Scientist: The binder covers a surface made mostly of beta strands, where aromatic and aliphatic side chains lie among charged ones. It belongs to a LytT family two-component response regulator from Spirosoma, possibly just one domain of it.

The target is: MTTIAPLPTSPVHTTDSAVYSPATHRITLFCQNRSIVIASEDIVWLEGSGNYTFIHTRDKRRYLMAKTLKSFEMELSNAPFARIHKSHVVNLAYVKRIAFGMNAFIELAGGKTLTIARRRLTPTRTQYNQHQKVMAN

The starting 73-residue minibinder is: DLEKLRKELIRIISIYRNDSIVATNHFMKKVKENGGKAAEKDLKAFLSISKKIRDMFESELKEWEKKLKKALQ

Predicted starting complex, target first:
Amino acid sequence: MTTIAPLPTSPVHTTDSAVYSPATHRITLFCQNRSIVIASEDIVWLEGSGNYTFIHTRDKRRYLMAKTLKSFEMELSNAPFARIHKSHVVNLAYVKRIAFGMNAFIELAGGKTLTIARRRLTPTRTQYNQHQKVMAN
Amino acid sequence: DLEKLRKELIRIISIYRNDSIVATNHFMKKVKENGGKAAEKDLKAFLSISKKIRDMFESELKEWEKKLKKALQ
């Protein structure tokens, strides 16, 4: 069993890291001395898997990051993102249809459907209704 | 149209390659940070994400194959 001990932090890691810029609403992904810049408005949904997160973009690409879903959710607090499941954060701008019945789900543009966890029904409904009020203006 | 399908296949393969590189690099970083040995939790995490990457790739290939068959009818 590995003893948990803090390792020295590296200042800037050139592999598999992401930096969100709130001033520009962009996520910069660093991989092998390259960077990819994703506008937060192009993110359709985020899929958590342990200590990893998949970023699913509107062009039907995905990007894997070694960063937790919770960490991404905290960074994207100013965008129309809602945590609907322990492993799903959705951009409410891409919701095509939402059902709040016994088997609640969101259908995204492009046909992807995602389950809304029972504990997330009320917060999701609240966030969706608020989002719809803003868009109606 | 076959050119659209060709571009889609290249995209699917590129995503799989990039996902695999990220997972592998992260795992190698964890091994290096642990004195050259894989901790059980880090190995389990790597195997889990590797399986998910493979499953996503296989699913996307199956959907792509359906589109190809439909386009050739």
């Amino acid at each position: 069993m590995t003893t948990i001990a803090p390792l020295p932090t590296s200042p800037v890691h050139t592999t598999d890291s992401a930096v969100y810029s709130p001033a520009t609403h962009r996520i910069t992904l660093f991989c092998q001395n390259r960077s990819i810049v994703i506008a937060s408005e192009d993110i359709v949904w985020l899929e958590g898997s342990g200590n990893y997160t998949f970023i699913h973009t509107r062009d039907k690409r995905r990007y894997l990051m070694a960063k937790t879903l919770k960490s991404f959710e905290m960074e994207l607090s100013n965008a129309p993102f809602a945590r609907i499941h322990k492993s799903h954060v959705v951009n409410l701008a891409y919701v095509k249809r939402i059902a709040f019945g016994m088997n609640a789900f969101i259908e995204l543009a492009g046909g992807k459907t995602l389950t809304i966890a029972r504990r997330r029904l009320t917060p999701t409904r609240t966030q969706y209704n608020q989002h719809q009020k803003v868009m109606a203006n | 149209d076959l050119e659209k399908l060709r571009k889609e296949l290249i995209r699917i393969i590129s995503i799989y390659r990039n996902d695999s590189i990220v997972a592998t690099n992260h795992f190698m970083k964890k091994v290096k940070e642990n004195g050259g040995k894989a901790a059980e939790k880090d190995l389990k995490a790597f195997l889990s994400i590797s399986k998910k990457i493979r499953d996503m790739f296989e699913s996307e290939l199956k959907e792509w194959e359906k589109k190809l068959k439909k386009a050739l009818q």

Colleague: Every structure and outcome here is computed, with no experiment behind it. At the start, binder helix 1 runs across the target's Arg61, Arg62, Leu64 and Tyr52, while helix 2 shares much of that surface and also reaches Phe54 and Glu47.

Scientist: Say the first step puts V22L and M56L into the binder. Gain, loss or no real change?

Colleague: A predicted loss. On helix 1, Leu22 keeps valine's contact with target Leu64 and adds Asp16, Tyr52 and Met65. On helix 2, Leu56 meets target Phe54 and Arg62, as methionine does. The pose shifts, so the leucines may fit awkwardly despite the wider contact. The starting design remains the current lead.

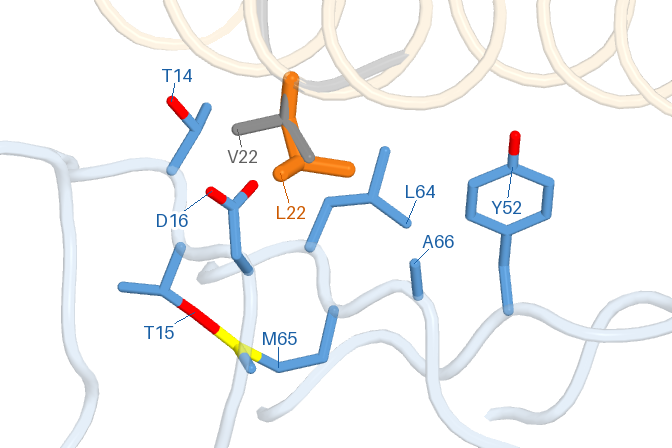
V22L near target Asp16, Tyr52, Leu64 and Met65, with the old binder overlaid on the new pose, the old side chain gray, the new orange and target residues blue. In every panel, a dashed line is a polar contact in that particular model; a bond that most other predictions lack is treated as absent in the text.

Scientist: How do K41S and E60Y, both on helix 2, alter the interaction?

Colleague: The modelled interaction is diminished. Position 41 has no lasting target contact either way. Tyr60 replaces glutamate's salt bridge to target Arg62 with a hydrogen bond, the pose moves, and binder Arg11 loses its bond to the backbone of target Lys60. Giving up the charge pair is a plausible cause.

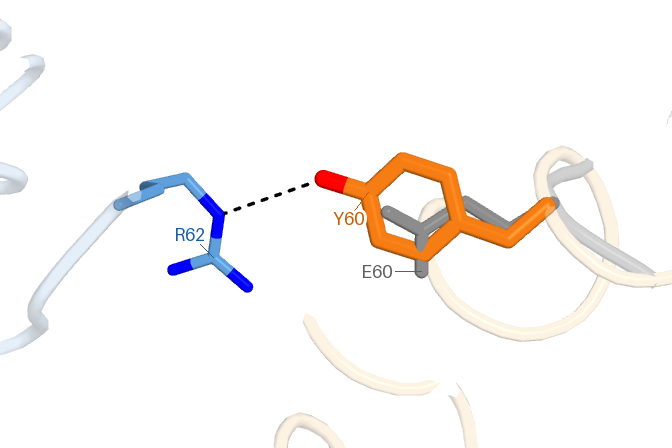
E60Y beside target Arg62, with the old binder overlaid on the new pose.

Scientist: Is N25H with H26F predicted to improve on the current lead?

Colleague: No, it is roughly equal, and isn't kept. On helix 1, position 25 makes no steady contact before or after, and Phe26 rests against target Tyr52 and Ala66 just as histidine does. One flat ring seems able to replace another.

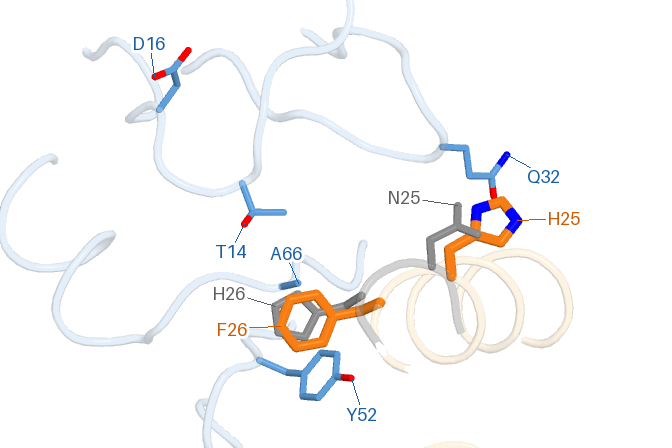
H26F and N25H with target Asp16, Gln32, Tyr52 and Ala66.

Scientist: Do R11Q and D19A make a weaker or stronger partner?

Colleague: Far weaker, the prediction says. On helix 1, Gln11 hydrogen-bonds to target Arg61, where arginine bonds to the Lys60 backbone. Ala19 still touches target Leu64 but cannot form aspartate's salt bridge to Arg62. The pose shifts, breaking binder Lys52's bridge to target Glu47 and bringing binder Arg17 near the like charge of target Arg34. That rearrangement may account for much of the cost.

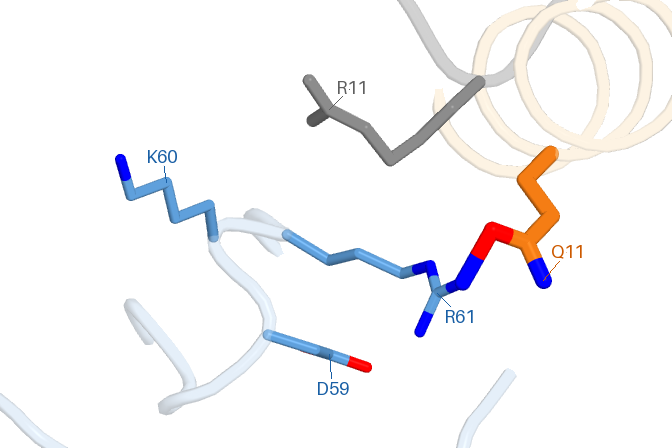
R11Q with target Asp59, Lys60 and Arg61.

Scientist: Do A39V and E60L leave binding unchanged?

Colleague: No, predicted binding falls steeply. Position 39, in a loop, has no steady contact in either form. Leu60 loses the salt bridge to target Arg62 with nothing in its place, and in the shifted pose binder Arg11 and Ile15 lose contacts too. Both replacements of Glu60 suggest that an acid suits this spot.

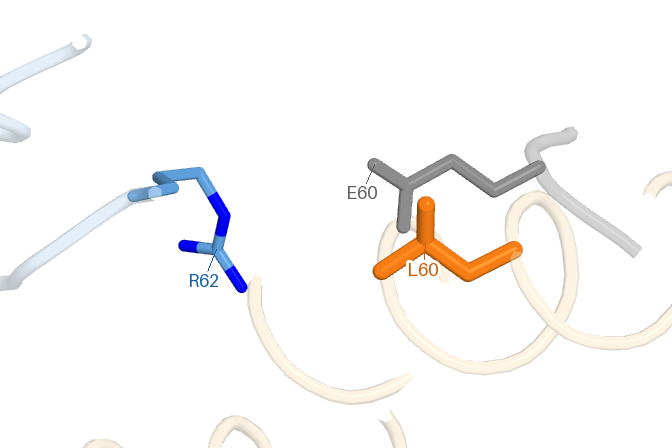
E60L beside target Arg62.

Scientist: Does the binder do better with N18D and A45D?

Colleague: Yes, it is predicted to bind better, and this becomes the current lead. Neither original residue has a steady contact. Asp45, on helix 2, now lies against Asn51 in a target loop and forms a hydrogen bond that alanine's side chain cannot. Asp18, on helix 1, only grazes target Arg61. The new bond is an appealing explanation, though the changes aren't separated.

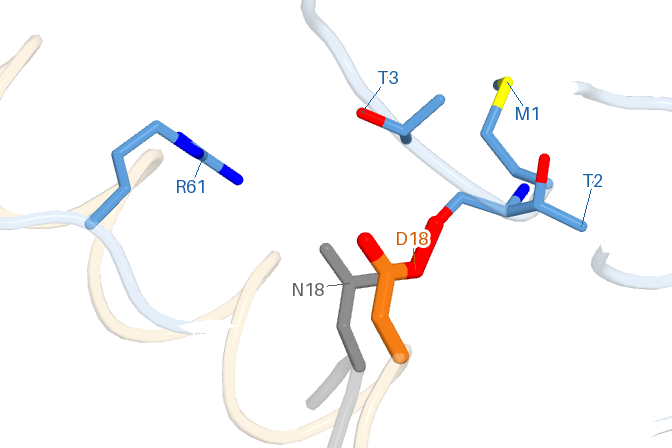
N18D with target Met1, Thr2, Thr3 and Arg61.

Scientist: Suppose the next step adds D18L and V22S. Gain, loss or neither?

Colleague: A computed loss. Leu18 gives up the faint contact with target Arg61, and Ser22 hardly reaches target Leu64, which valine sits against. A small polar side chain probably covers that greasy spot poorly.

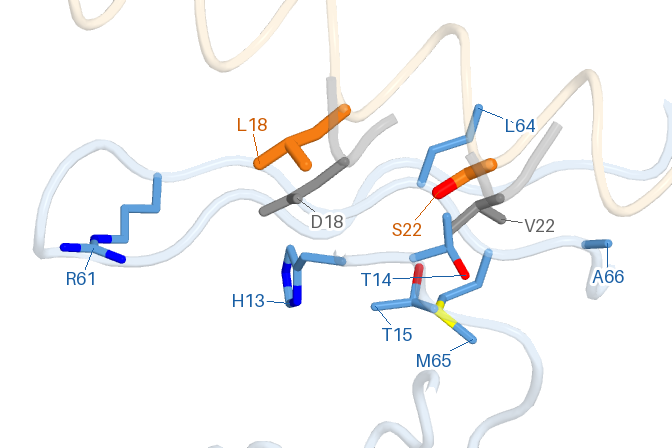
V22S and D18L with target Arg61, Leu64, Met65 and Ala66.

Scientist: What do I49V and M56Y do to the interaction?

Colleague: They enhance it in the model, and both are carried forward. On helix 2, Val49 retains isoleucine's contacts with target Tyr52, Phe54 and Leu64 and adds Ser49. Where methionine touches target Phe54 and Arg62, Tyr56 lies against Glu47, His56 and Arg62 and hydrogen-bonds to Glu47. A ring tipped with a hydroxyl plausibly suits this partly polar patch. Elsewhere, binder Asp19 gains a hydrogen bond to the backbone of target Leu64, and the binder's Ala23 backbone bonds to target Tyr52.

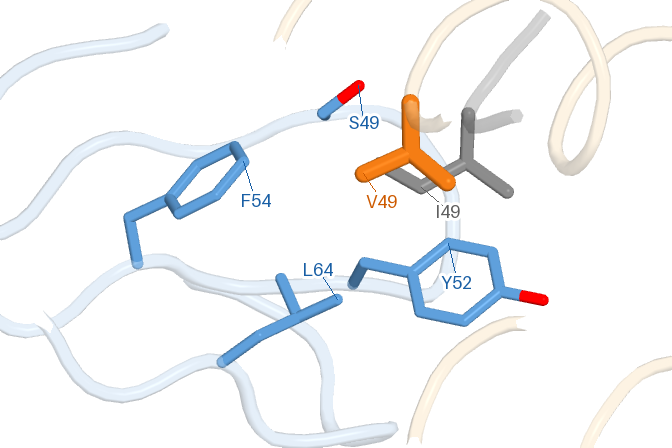
I49V among target Ser49, Tyr52, Phe54 and Leu64.

Scientist: Are I53S and Y56N expected to improve on that?

Colleague: No, they are a predicted step backward. On helix 2, Ile53 leans on target Phe54, whereas serine only brushes Phe54 and Arg62. Asn56 keeps target Arg62 but loses Glu47 and His56. Both replacements look too short to fill the space.

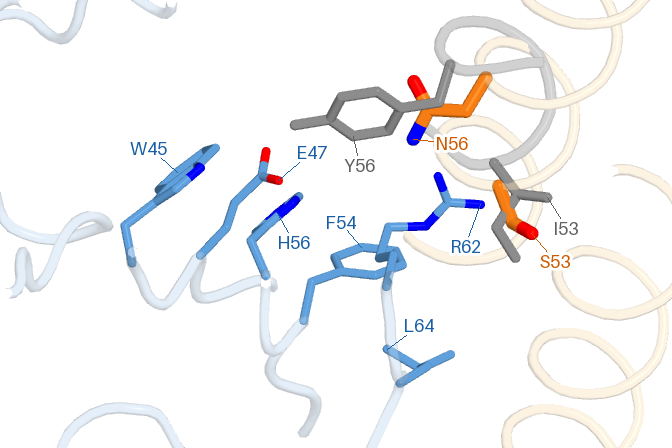
Y56N and I53S with target Glu47, Phe54, His56 and Arg62.

Scientist: Is the variant with D18Y and I53L a weaker or stronger partner?

Colleague: Apparently neither, by the prediction, so the current lead stays. In that lead, Asp18 forms a salt bridge with target Arg34, and tyrosine trades it for contact with Cys31, perhaps an even exchange. Leu53 preserves isoleucine's hydrophobic contact with target Phe54.

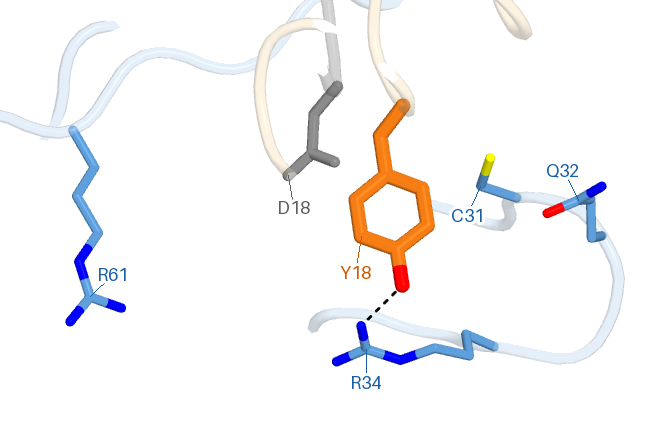
D18Y with target Cys31, Gln32, Arg34 and Arg61.

Scientist: Do R11Q and D19A, made on the current lead, leave binding unchanged?

Colleague: No, predicted binding goes up, and both are kept. Gln11 gives up arginine's bond to the backbone of target Asp59 and only skims Asp59, Arg61 and Tyr63. Ala19 stays against target Leu64 but loses the bond to its backbone and the bridge to Arg62. The gains are elsewhere: binder Glu8 pairs with target Arg61, binder Ile15 meets target Tyr63, and binder Ile21 meets target Cys31.

The same pair does far worse on the starting design. Here binder Lys52 keeps its salt bridge, so perhaps the revised helix 2 holds while helix 1 resettles. A change's effect can depend on the rest of the binder.

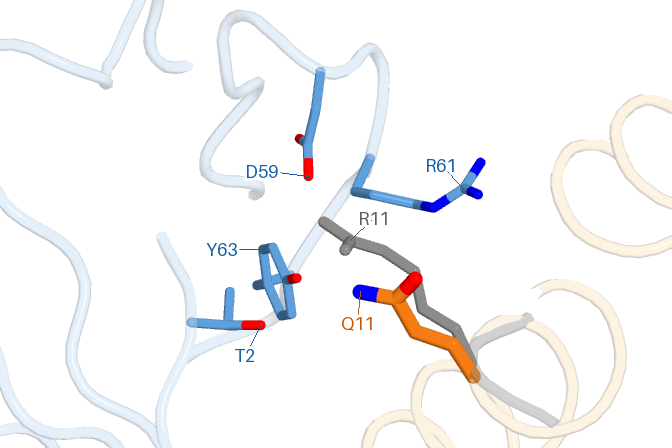
R11Q with target Asp59, Arg61 and Tyr63, with the old binder overlaid on the new pose.

Scientist: Say K41M and V49L go in. Gain, loss or no real change?

Colleague: A loss in predicted binding. Met41 lacks the hydrogen bond that Lys41 now makes to target Asn51. Leu49 touches target Tyr52, Phe54 and Leu64, as valine does, while binder Glu8 loses its bridge to target Arg61. The missing polar contacts or leucine's different shape could be responsible.

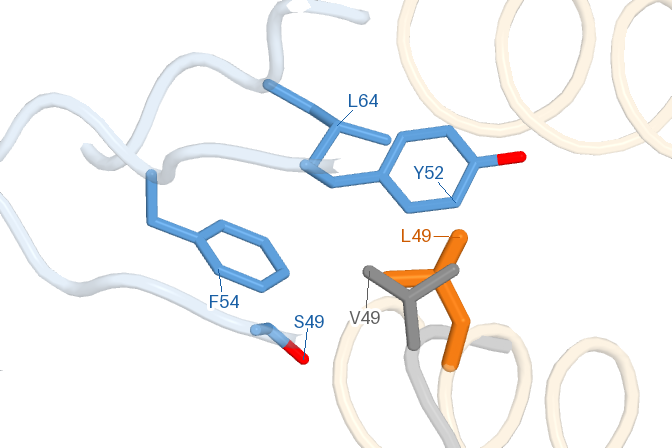
V49L among target Ser49, Tyr52, Phe54 and Leu64.

Scientist: How do E8L and D18R affect the interaction?

Colleague: They leave it about the same in the model, and aren't kept. On helix 1, Leu8 loses the salt bridge to target Arg61 and scarcely reaches it. Arg18 loses the bridge to target Arg34, but stretches along Leu29, Cys31 and Ile36 and bonds to the Leu64 backbone. Those additions may offset the lost charge pairs.

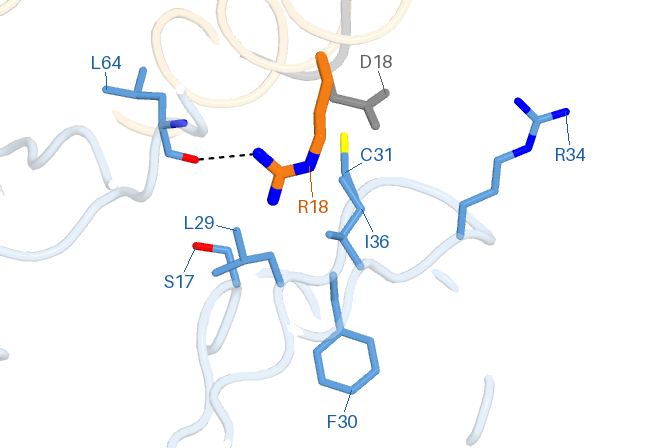
D18R with target Leu29, Cys31, Arg34, Ile36 and Leu64.

Scientist: Is K52R with Y56E a predicted improvement?

Colleague: No, a large step backward. On helix 2, Arg52 keeps lysine's bridge to target Glu47 and its contact with Phe54. Glu56 gains a salt bridge to target Arg62 but loses tyrosine's hold on Glu47 and Phe54. The new charge pair seems a poor substitute for the ring, although Arg52 may share the blame.

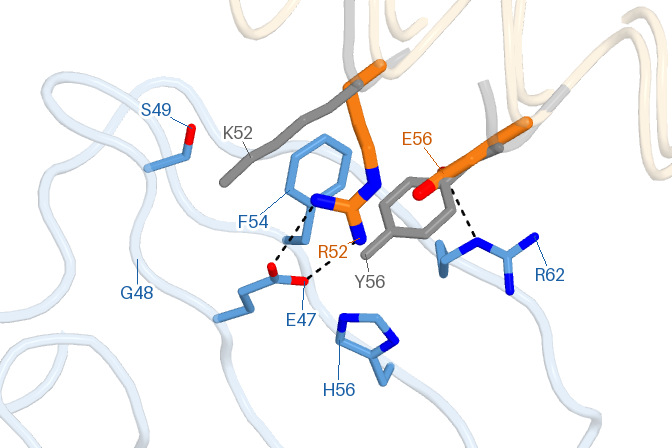
Y56E and K52R with target Glu47, Phe54, His56 and Arg62.

Scientist: Do F27W and V49Q give a weaker or stronger partner?

Colleague: Much weaker, it appears from the prediction. In the current lead, Phe27 on helix 1 just grazes target Tyr52, and Val49 sits among target Tyr52, Phe54 and Leu64. The variant can't be placed reliably, so there are no new contacts to interpret. A polar amide on that hydrophobic patch could be costly, as could tryptophan's bulk.

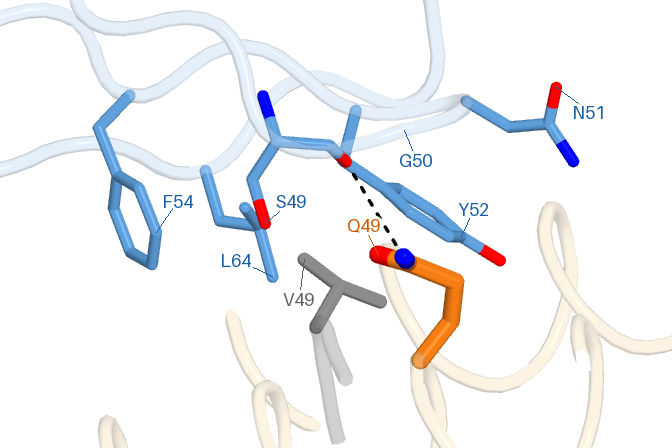
V49Q with target Ser49, Tyr52, Phe54 and Leu64.

Scientist: Is binding unchanged with N25S and Y56D?

Colleague: No, computed binding goes down. Ser25 preserves the hydrogen bond that Asn25 now makes to target Asp16. Asp56 pairs with target Arg62 but abandons Glu47 and Phe54, which again points to the value of tyrosine's ring and hydroxyl.

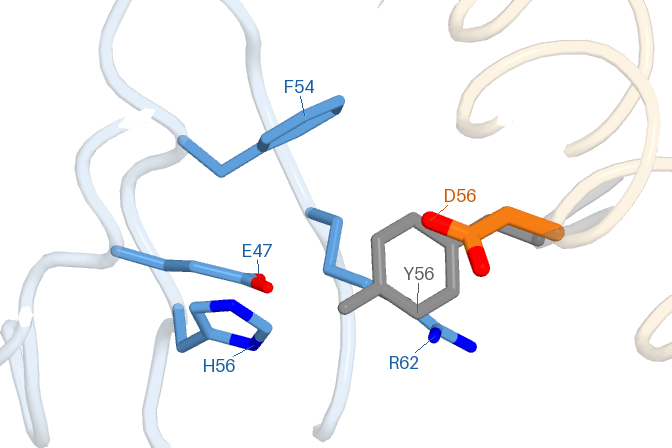
Y56D with target Glu47, Phe54, His56 and Arg62.

Scientist: Does it bind better with D45S and S48N?

Colleague: No, it is predicted to be about the same, so the current lead stands. Like aspartate, Ser45 touches target Asn51 and bonds to its backbone, so a negative charge seems unnecessary there. Position 48, also on helix 2, only skims target Ser49 either way. Binder Lys41 loses its bond to target Asn51 without evident cost.

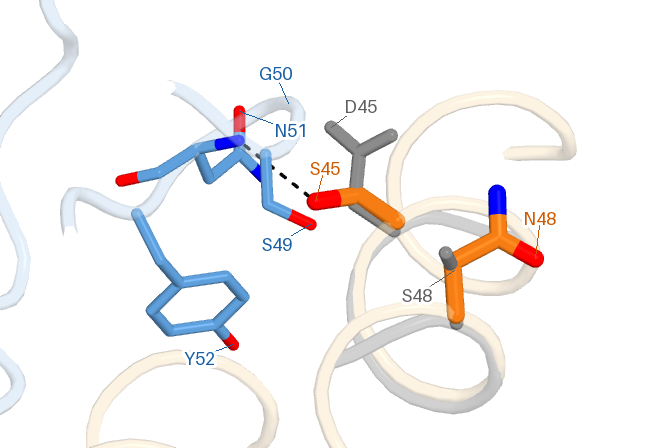
D45S and S48N with target Ser49, Gly50, Asn51 and Tyr52.

Scientist: Suppose a step brings in H26R and D45E. Gain, loss or neither?

Colleague: A predicted loss. Arg26 keeps histidine's contacts with target Tyr52 and Ala66 and adds a bond to the Asn51 backbone. Glu45 keeps its own bond to that backbone, adds one to the side chain, and trades target Gly50 for Tyr52. Elsewhere, the binder's Ala23 backbone loses its bond to target Tyr52. The longer side chains may crowd the loop, but the contacts don't clearly explain the result.

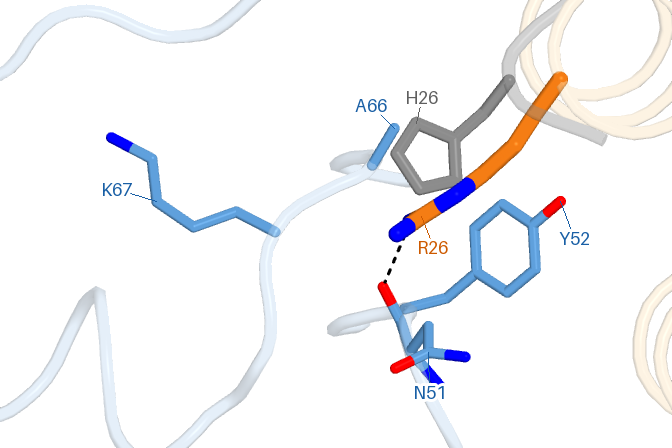
H26R with target Asn51, Tyr52, Ala66 and Lys67.

Scientist: Which design comes out best overall?

Colleague: The one carrying R11Q, N18D, D19A, A45D, I49V and M56Y. It is predicted to bind far better than the start, with a confidently modelled interface.

Its sequence is: DLEKLRKELIQIISIYRDASIVATNHFMKKVKENGGKAAEKDLKDFLSVSKKIRDYFESELKEWEKKLKKALQ

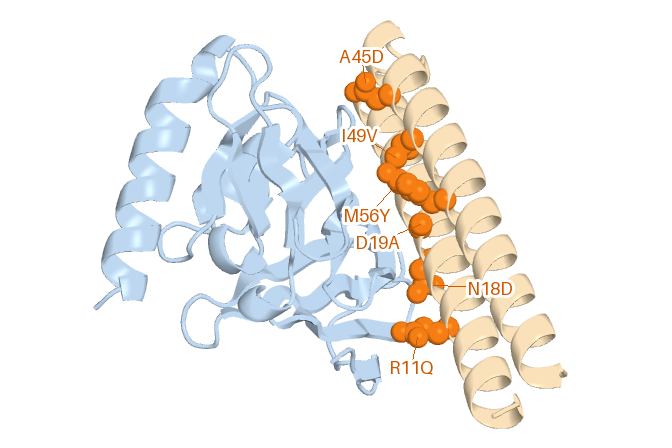
The whole final complex, with the target pale blue, the binder pale orange and side chains that differ from the start as orange spheres.

Scientist: So what does this target want from a binder?

Colleague: The predictions favor well-fitted hydrophobic cover over target Tyr52, Phe54 and Leu64 and their neighbors. On the binder, that means valine at 22 and 49, isoleucine or leucine at 53, and a ring at 26. Around this core, they favor Tyr56 and Lys52 engaging target Glu47, Glu60 facing target Arg61 and Arg62, and a short hydrogen-bonding residue at 45 beside target Asn51. Binder position 18 accepts varied chemistry, while Gln11 with Ala19 is favored only once the earlier gains are in place.

They disfavor variants that remove the acid at 60, put an acid or small amide at 56, serine at 22 or 53, or leucine or glutamine at 49, or lengthen 26 and 45 together. Since the changes all come in pairs, each preference at a single position is an inference.